# Mutating an antibody Fv against a DUF2493 protein

The target is a DUF2493 domain-containing protein from Pseudomonadota: MTIIVCGGRHFSNYSYLHGFLNCLNIIRPITRIRHGNASGADTYADEWARNLGIPREPCPAHWVRYGKAAGPIRNGDMLSMGDVDLVVAFPGGRGTADMVEQAKAAGVGVILA

The starting Fv, numbered sequentially along each chain, is: VH: QVQLVQSGAEVKKPGSSVKVSCKASGGSLKGAFISWVRQAPGQGLEWMGWIITTFGLINYAQKFQGRVIITADESSNTAYMELNSLKSEDTAVYYCAKNRGDDVTFYFDPSSFIMEIWGQGTMVTVSS VL: DIVLTQTPLSLPVSLGDQASISCRSSQSFVSGDGETYLHWYLQKPGQSPKLLIYKVSNRASGVPDRFSGSGSGTDFTLKISRVEAEDLGVYFCSQQQLLITFTFGAGTKLELK

The two are predicted to dock like this:
């Protein structure tokens, strides 16, 4: 499955995130991850996928171009690229909450990890 | 309130299979967490596996991997547990259990895995 | 896998006694939300298990306040301040780890002397 990973920029529990994704991968194989290319959870998810040879799709926000709207726009873009089976949200702030809200509106299921 | 009603007692021979049903009433299994737990006579509780009906996520306890099949049919509002290659040690009461979460949630958090609503149990006896 | 050890396995009481049941886990586990998912169930004779306490100390709906849960790390306790006849049965602790697995203690039978 293709998943979006999100979470806080200050999320620091690398072992928890890797353990969670390892278990999810056993339950239903993860064939691609998509993330916002931020620090914290996004970086740890990218490293997890790299270590396993799983394709990664970093989706950075364009802060210079869109200012405050860059995060929400990028989150919407990650969903509209298509082929998303699940959003996995690790503890985070407003950006994570926005990703969850947009996923629900798009009919994409969310696991709050 | 959601209630879970399970299929009736069964007597099976070793080597056969059993499929226990768990039908929800007063609510929907859409987006639900359904878990299966068994209890051998005079013994404790043993978790077998779960399904999240959203996304078709299914997990089995290692002991039952390869012998148990957990499914759900949203059209009939019924979850199923099938146990294959039955042995006498599989004689037990089989329970389905559901989270309290509502019928329309698109997301799960760790609280979504709490087994709050239980079926009445189904006795499966495996004897030669 | 986590192993849950309950003590005692049998607890004879008189009605009106205080009862205390221990559950010890082989390892500590805290979920991403900072909570410990350690639960208590009561199974009365001939009945399905019933949730009493969830997340260490929270009483489930309809559970009398004579039931209380406590603990942290690897050590957890269920207390009944004044045992009533309807409290007799087998008490199970249960622990949830990640997305993944559930374990039950072997049970503690609360019975009359």
């Amino acid at each position: 499955m293709t998943i979006i990973v999100c979470g806080g920029r200050h999320f620091s529990n690398y072992s928890y995130l890797h353990g969670f994704l390892n278990c999810l991968n056993i339950i239903r194989p993860i064939t691609r991850i998509r993330h916002g290319n931020a620090s914290g959870a996004d970086t740890y998810a990218d490293e997890w996928a790299r270590n396993l040879g799983i394709p990664r799709e970093p989706c950075p926000a364009h802060w210079v171009r869109y200012g405050k709207a860059a995060g929400p726009i990028r989150n919407g873009d990650m969903l509209s690229m298509g082929d998303v089976d699940l959003v996995v949200a690790f503890p985070g702030g407003r950006g994570t909450a926005d990703m969850v809200e947009q996923a629900k509106a798009a009919g994409v299921g969310v696991i709050l990890a | 309130q959601v209630q879970l009603v399970q299929s009736g007692a069964e007597v099976k021979k070793p080597g056969s299979s059993v499929k226990v049903s768990c039908k929800a009433s007063g609510g929907s299994l859409k987006g639900a967490f359904i878990s299966w737990v068994r209890q051998a006579p005079g013994q404790g509780l043993e978790w077998m596996g779960w399904i999240i009906t959203t996304f078709g996520l299914i997990n089995y306890a290692q002991k039952f991997q390869g012998r148990v099949i957990i499914t759900a049919d949203e059209s009939s509002n019924t979850a199923y547990m099938e146990l294959n290659s039955l042995k006498s040690e599989d004689t037990a009461v089989y329970y389905c259990a559901k989270n309290r979460g509502d019928d329309v949630t698109f997301y799960f958090d760790p609280s979504s895995f709490i087994m709050e609503i239980w079926g009445q149990g189904t006795m499966v006896t495996v004897s030669s | 896998d986590i192993v849950l050890t309950q003590t005692p396995l049998s607890l004879p009481v008189s009605l009106g006694d205080q009862a205390s049941i221990s559950c010890r886990s082989s390892q500590s586990f805290v979920s991403g939300d900072g909570e410990t998912y350690l639960h208590w169930y009561l199974q009365k004779p001939g009945q399905s298990p019933k949730l009493l306490i969830y997340k260490v100390s929270n009483r489930a709906s309809g559970v009398p306040d004579r039931f209380s849960g406590s603990g942290s790390g690897t050590d957890f306790t269920l207390k009944i301040s004044r045992v009533e006849a309807e409290d007799l049965g087998v008490y199970f602790c249960s622990q949830q780890q990640l997305l993944i697995t559930f374990t039950f203690g072997a049970g503690t039978k609360l019975e009359l002397k």

Every structure and binding outcome here is a computed prediction, and none has been measured.

## VH F106E and F108N

Would dropping this variant mean missing a better binder? No, predicted binding falls sharply, and the starting design remains the incumbent.

Both CDR-H3 phenylalanines form backbone-to-backbone hydrogen bonds with target V110, and VH F108 also pairs with target L112. The variant cannot be placed reliably, so its contacts are unknown. Charged and polar side chains may suit this largely hydrophobic strand poorly.

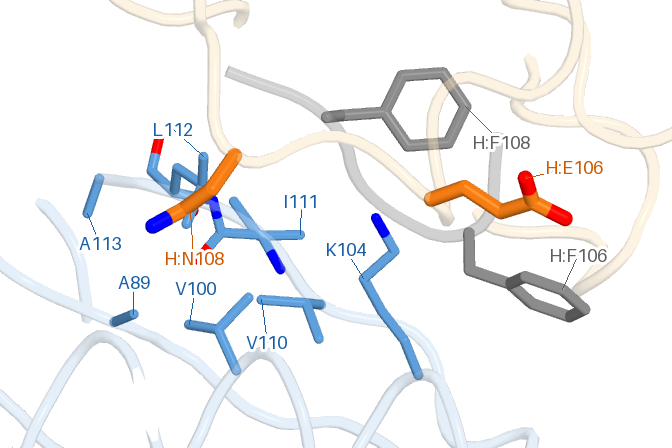
VH F106E and F108N near target K104, V110, I111 and L112, with old side chains gray, new ones orange and target residues blue. In every panel, a dashed line is a polar contact in that particular model; the text follows the consensus of the predictions, so the two can differ.

## VH F108S and VL I100T

Do these mutations reduce the hold on the target? Yes, the modelled hold weakens, and neither is kept.

In the incumbent, VH F108 pairs with the target strand and VL I100 rests against target C23. No dependable pose emerges with the small hydroxyl-bearing replacements. Lost hydrophobic surface at either site could be responsible.

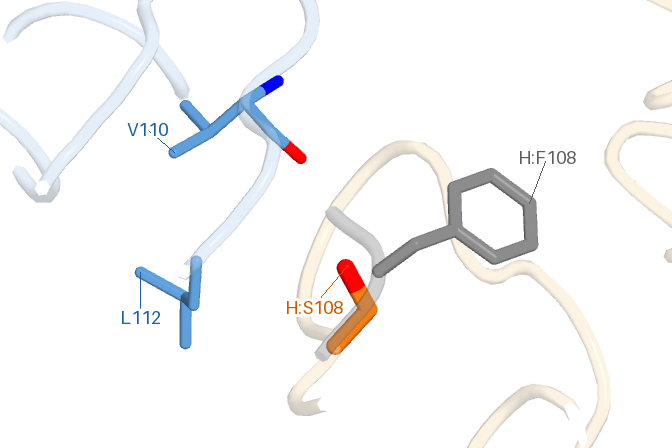
VH F108S, overlaid on the incumbent's pose, beside target V110 and L112.

## VH Y107V and VL D33Y

Does this variant hold on as well as before? Yes, it is predicted to bind better, and it becomes the incumbent.

VH V107 keeps the tyrosine's contacts with target K104, V110 and L112, so a ring seems unnecessary there. VL D33 has no steady partner, whereas the new CDR-L1 tyrosine lies against target P91, L112 and A113. Covering that nonpolar patch is the likelier source of the gain, though neither mutation is tested alone.

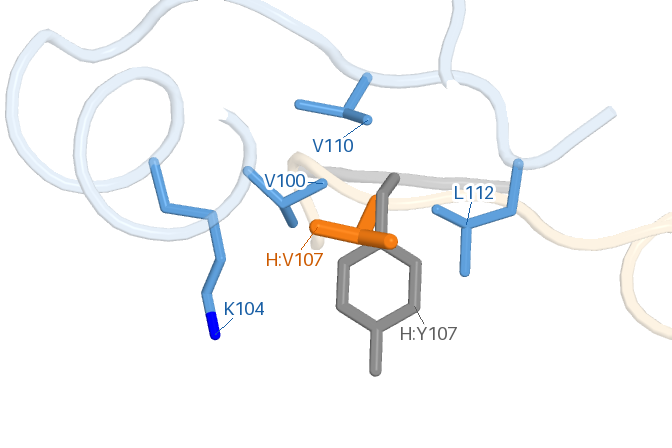
VH Y107V with target V100, K104, V110 and L112.

## VH I58Y, VL Y33K and VL I100V

Would these three hurt how the binder sticks? Yes, they are predicted to hurt, so the incumbent stays.

VH position 58 only grazes target I27 with either side chain, and VL V100 preserves the contact with target C23. The clearest change is at VL K33, which loses target P91 and merely brushes L112 and A113. A flexible, charged lysine probably covers this patch less well than a flat ring.

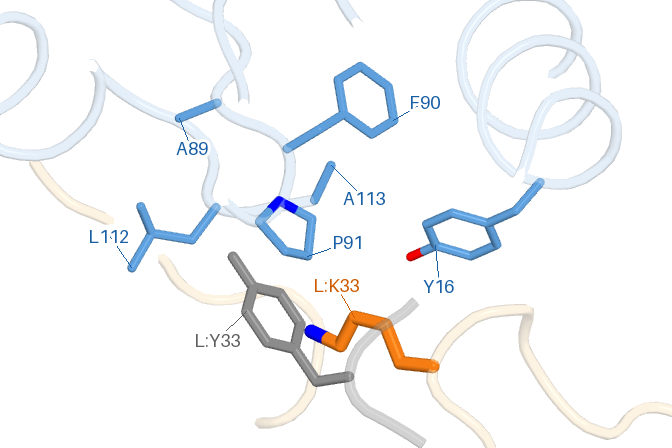
VL Y33K with target A89, P91, L112 and A113.

## VH L57F and I58V

If we pass over this pair, do we miss a better binder? No, computed binding is far worse, and we leave it behind.

VH L57 in CDR-H2 nestles against target L24, I27 and R28, while VH I58 is peripheral. The variant has no trustworthy pose. A rigid phenyl ring may be too bulky for the leucine's place, although the neighboring valine could also disturb the loop.

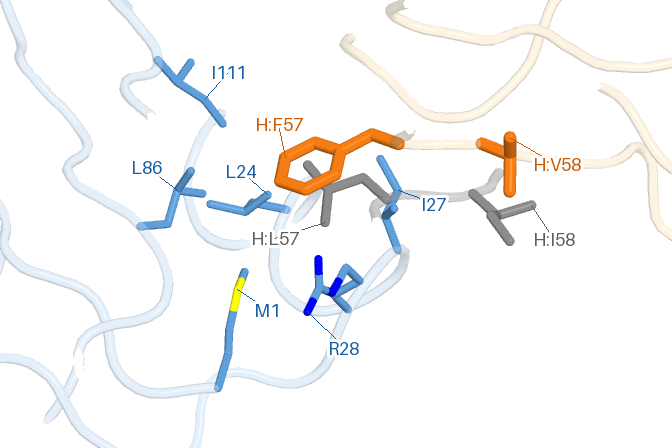
VH L57F and I58V with target L24, I27, R28 and L86.

## VH F55Y, T105P and F106L

Does this trio loosen the binder's grip? No, the predicted grip is firmer, and all three mutations carry forward.

VH Y55 retains a backbone hydrogen bond to target R28 and packing on L86 and G109, but gives up I111. VH L106 keeps its pairing with target V110 and adds K104 and V108 to its contacts with G107 and G109. VH position 105 has no steady partner before or after, though proline might stiffen the loop.

Elsewhere, VH F108 gains packing on target V110 and I111, VL L98 reaches target G19, and VL I100 eases off target C23. CDR-H3 may now sit more snugly, but no single mutation can claim the credit.

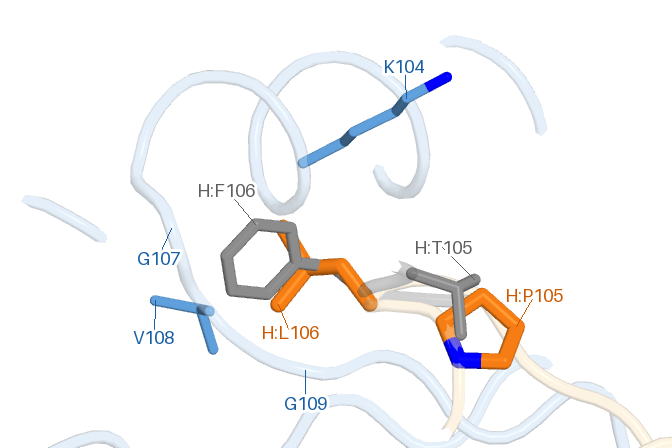
VH F106L and T105P with target K104, G107, V108 and G109.

## VH G56D and VL G32S

With these two glycines replaced, does the Fv hold on as well? Yes, modelled binding improves, making this the incumbent.

VH G56 scarcely reaches target R28, while aspartate packs against it, plausibly helped by their opposite charges. VL S32 trades the glycine's backbone hydrogen bond to target Y16 for one to the backbone of target A113, and also touches P91. These gains appear to outweigh the packing lost between VL F29 and target Y16, and between VL L98 and target G19 and F20.

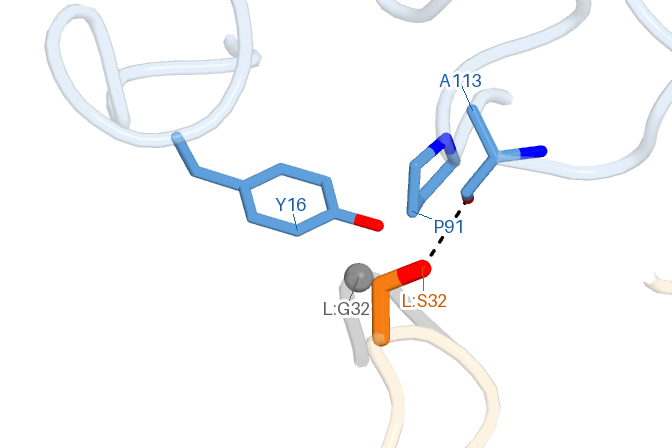
VL G32S with target Y16, P91 and A113.

## VH Y55F and F108I

Would this pair harm binding? Yes, the predicted harm is large, and both mutations are discarded.

VH F55 keeps the tyrosine's contacts. VH I108 preserves the strand pairing and touches target I111, but stops packing on V110. Elsewhere, VH D56, L57 and V107 lose packing on target R28, L86 and V100, respectively, while other contacts form, including VH D109 with target L112. These mixed shifts do not readily explain so large a decline.

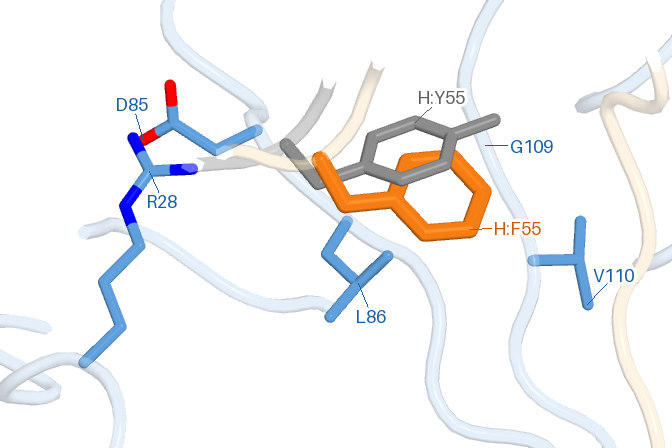
VH Y55F with target R28, D85, L86 and G109.

## VH V104D and F108I

Would setting this variant aside cost us a better binder? No, it is expected to bind about the same, and the incumbent stands.

VH V104 has no steady contact, whereas aspartate forms a salt bridge with target K104. VH I108 again keeps its backbone bonds without packing on target V110, and VH V107 slips off target V100 and V110. The salt bridge may offset these losses. Alternatively, isoleucine may cost little, which would implicate VH Y55F in the previous variant.

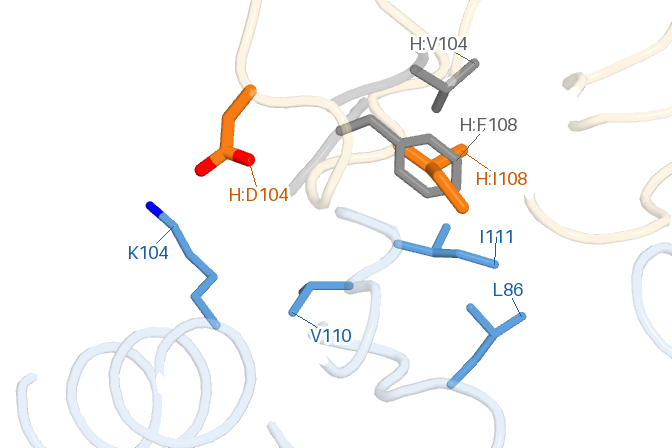
VH F108I and V104D with target L86, K104, V110 and I111.

## VH V104D and VL Q97D

Do these two aspartates weaken the hold? Yes, the computed hold is far weaker, so neither stays.

The salt bridge to target K104 forms again, and VL position 97 has no steady target contact with either residue. Yet VH D56, L57 and V107 lose their packing on target R28, L86 and V100. Since VH V104D also appears in a neutral variant, suspicion falls on VL Q97D, whose charge might unsettle CDR-L3 and act indirectly.

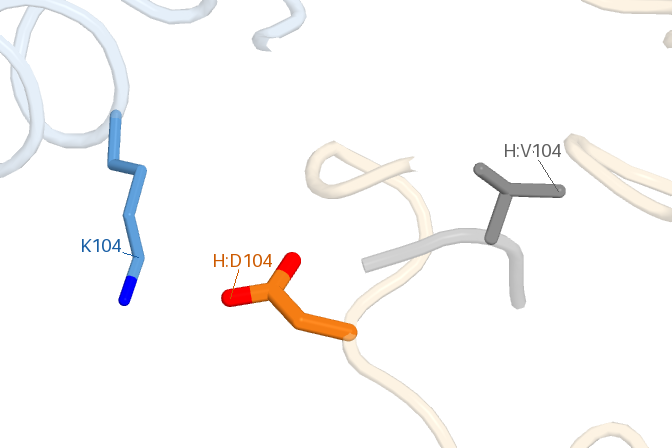
VH V104D beside target K104, with the incumbent overlaid on the variant's pose.

## VH D109S and VL V30L

Does this variant cling as well as the incumbent? No, it is predicted to hold less well and is not adopted.

VH S109 packs against target L112, which the aspartate only skims, and VH L106 gains contact with target K104. VL position 30 stays off the interface. VH P110 does lose its packing on target I111, a possible cost, but the contacts leave the cause unsettled.

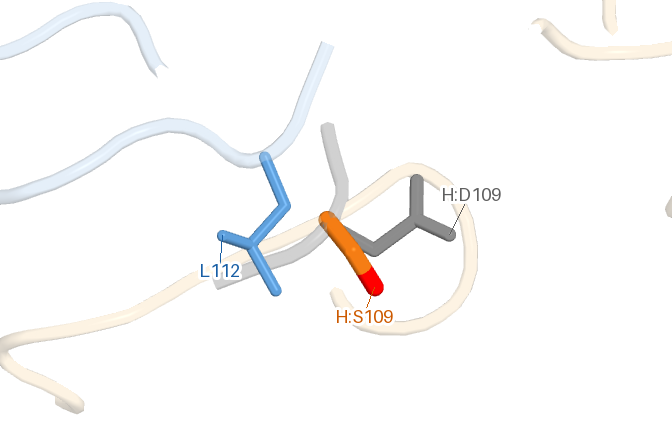
VH D109S beside target L112.

## VL Y33N and L98E

Would these mutations impair sticking? Yes, the prediction is much worse, and the incumbent is unchanged.

In the incumbent, VL Y33 hydrogen-bonds to the backbone of target A89 and covers P91, L112 and A113, while VL L98 has no steady partner. The variant yields no reliable pose. Asparagine is probably too short and polar to replace the ring, though the added glutamate may also matter.

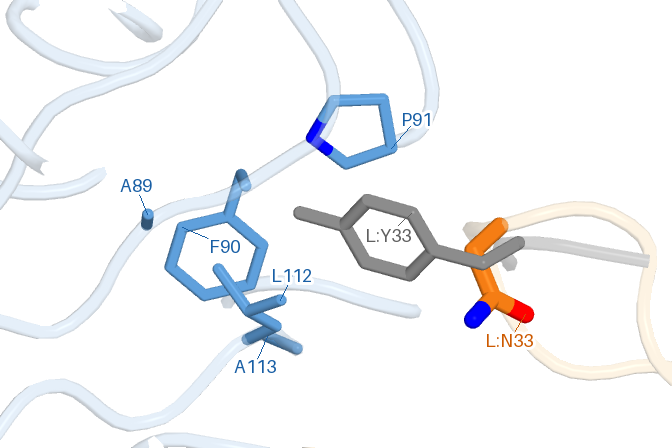
VL Y33N with target A89, F90, P91, L112 and A113.

## VH G56 restored (D56G) and VL Y33N

Do we forgo a better binder by skipping this pair? No, expected binding drops steeply, so it is dropped.

The mutations remove both the aspartate against target R28 and the ring over target P91, and the complex cannot be modelled with confidence. Earlier incumbents dock with VH G56, which makes VL Y33N the stronger suspect, although it is never isolated.

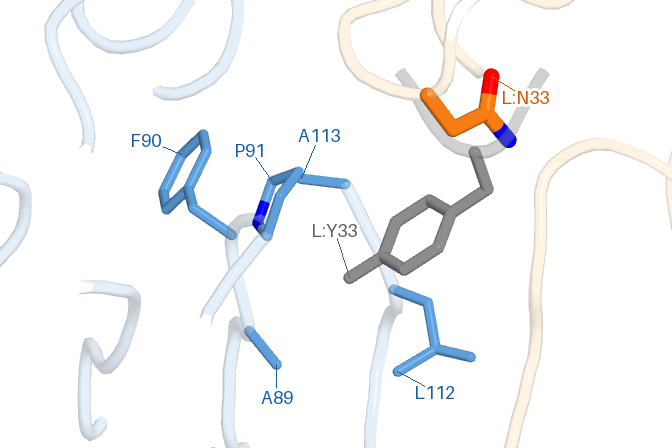
VL Y33N among target A89, F90, P91, L112 and A113.

## VH Y55F, VL L99S and VL I100L

Does this combination lessen the hold on the target? Yes, the predicted hold is greatly reduced, and the incumbent remains.

VL L99 lies against target F20, L24 and I27, a hydrophobic helix face that serine would cover poorly. VL I100 only brushes target C23, so its replacement may matter less. With no reliable pose, and with VH Y55F present in another poor variant, the blame cannot be divided.

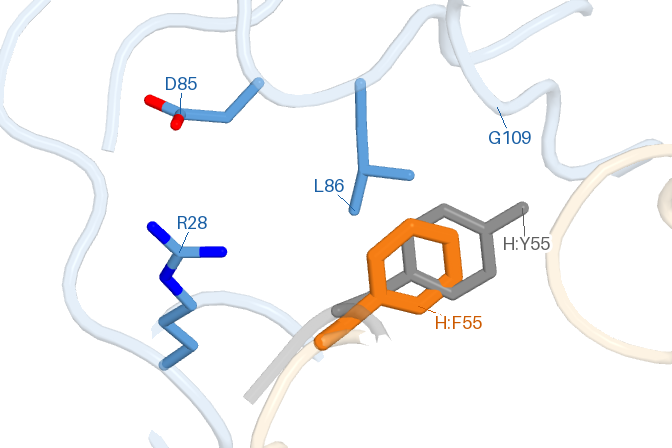
VH Y55F, overlaid on the incumbent's pose, with target R28, D85, L86 and G109.

## The resulting design and what the target wants

The best design carries VH F55Y, G56D, T105P, F106L and Y107V, with VL G32S and D33Y. It has a confidently modelled interface and is predicted to bind far better than the start.

Its sequence is: VH: QVQLVQSGAEVKKPGSSVKVSCKASGGSLKGAFISWVRQAPGQGLEWMGWIITTYDLINYAQKFQGRVIITADESSNTAYMELNSLKSEDTAVYYCAKNRGDDVPLVFDPSSFIMEIWGQGTMVTVSS VL: DIVLTQTPLSLPVSLGDQASISCRSSQSFVSSYGETYLHWYLQKPGQSPKLLIYKVSNRASGVPDRFSGSGSGTDFTLKISRVEAEDLGVYFCSQQQLLITFTFGAGTKLELK

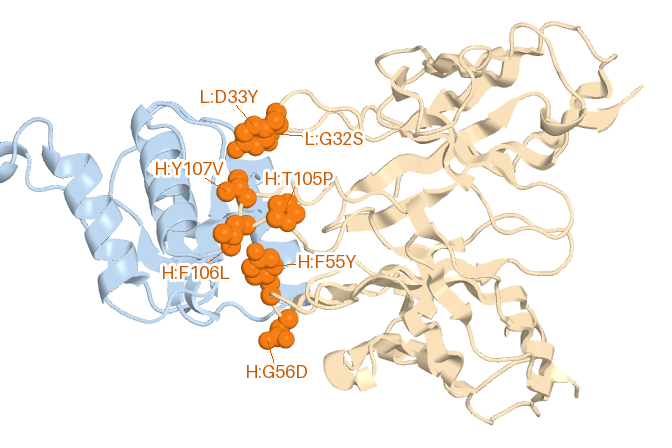
The whole final complex, with the target pale blue, the binder pale orange and side chains that differ from the start as orange spheres.

The predictions favor a CDR-H3 that pairs its backbone with target V110 and L112 and carries hydrophobic side chains: leucine at VH 106, valine at VH 107 and phenylalanine at VH 108. In CDR-L1, they favor VL S32 and Y33, which cover target P91 and hydrogen-bond to the nearby backbone.

Around target I27, R28 and L86, the preferred set is aromatic VH W50 and Y55, acidic VH D56 and aliphatic VH L57, while VL L99 supplies nonpolar cover for the target helix.

Because the mutations come in groups, the cautions are inferences. The predictions argue against polar replacements at VH 106, VH 108 or VL 99, losing the ring at VL 33, and extra bulk at VH 57. They also suggest care with new charges just outside the interface, as at VL 97, and show that an added salt bridge need not yield a better design.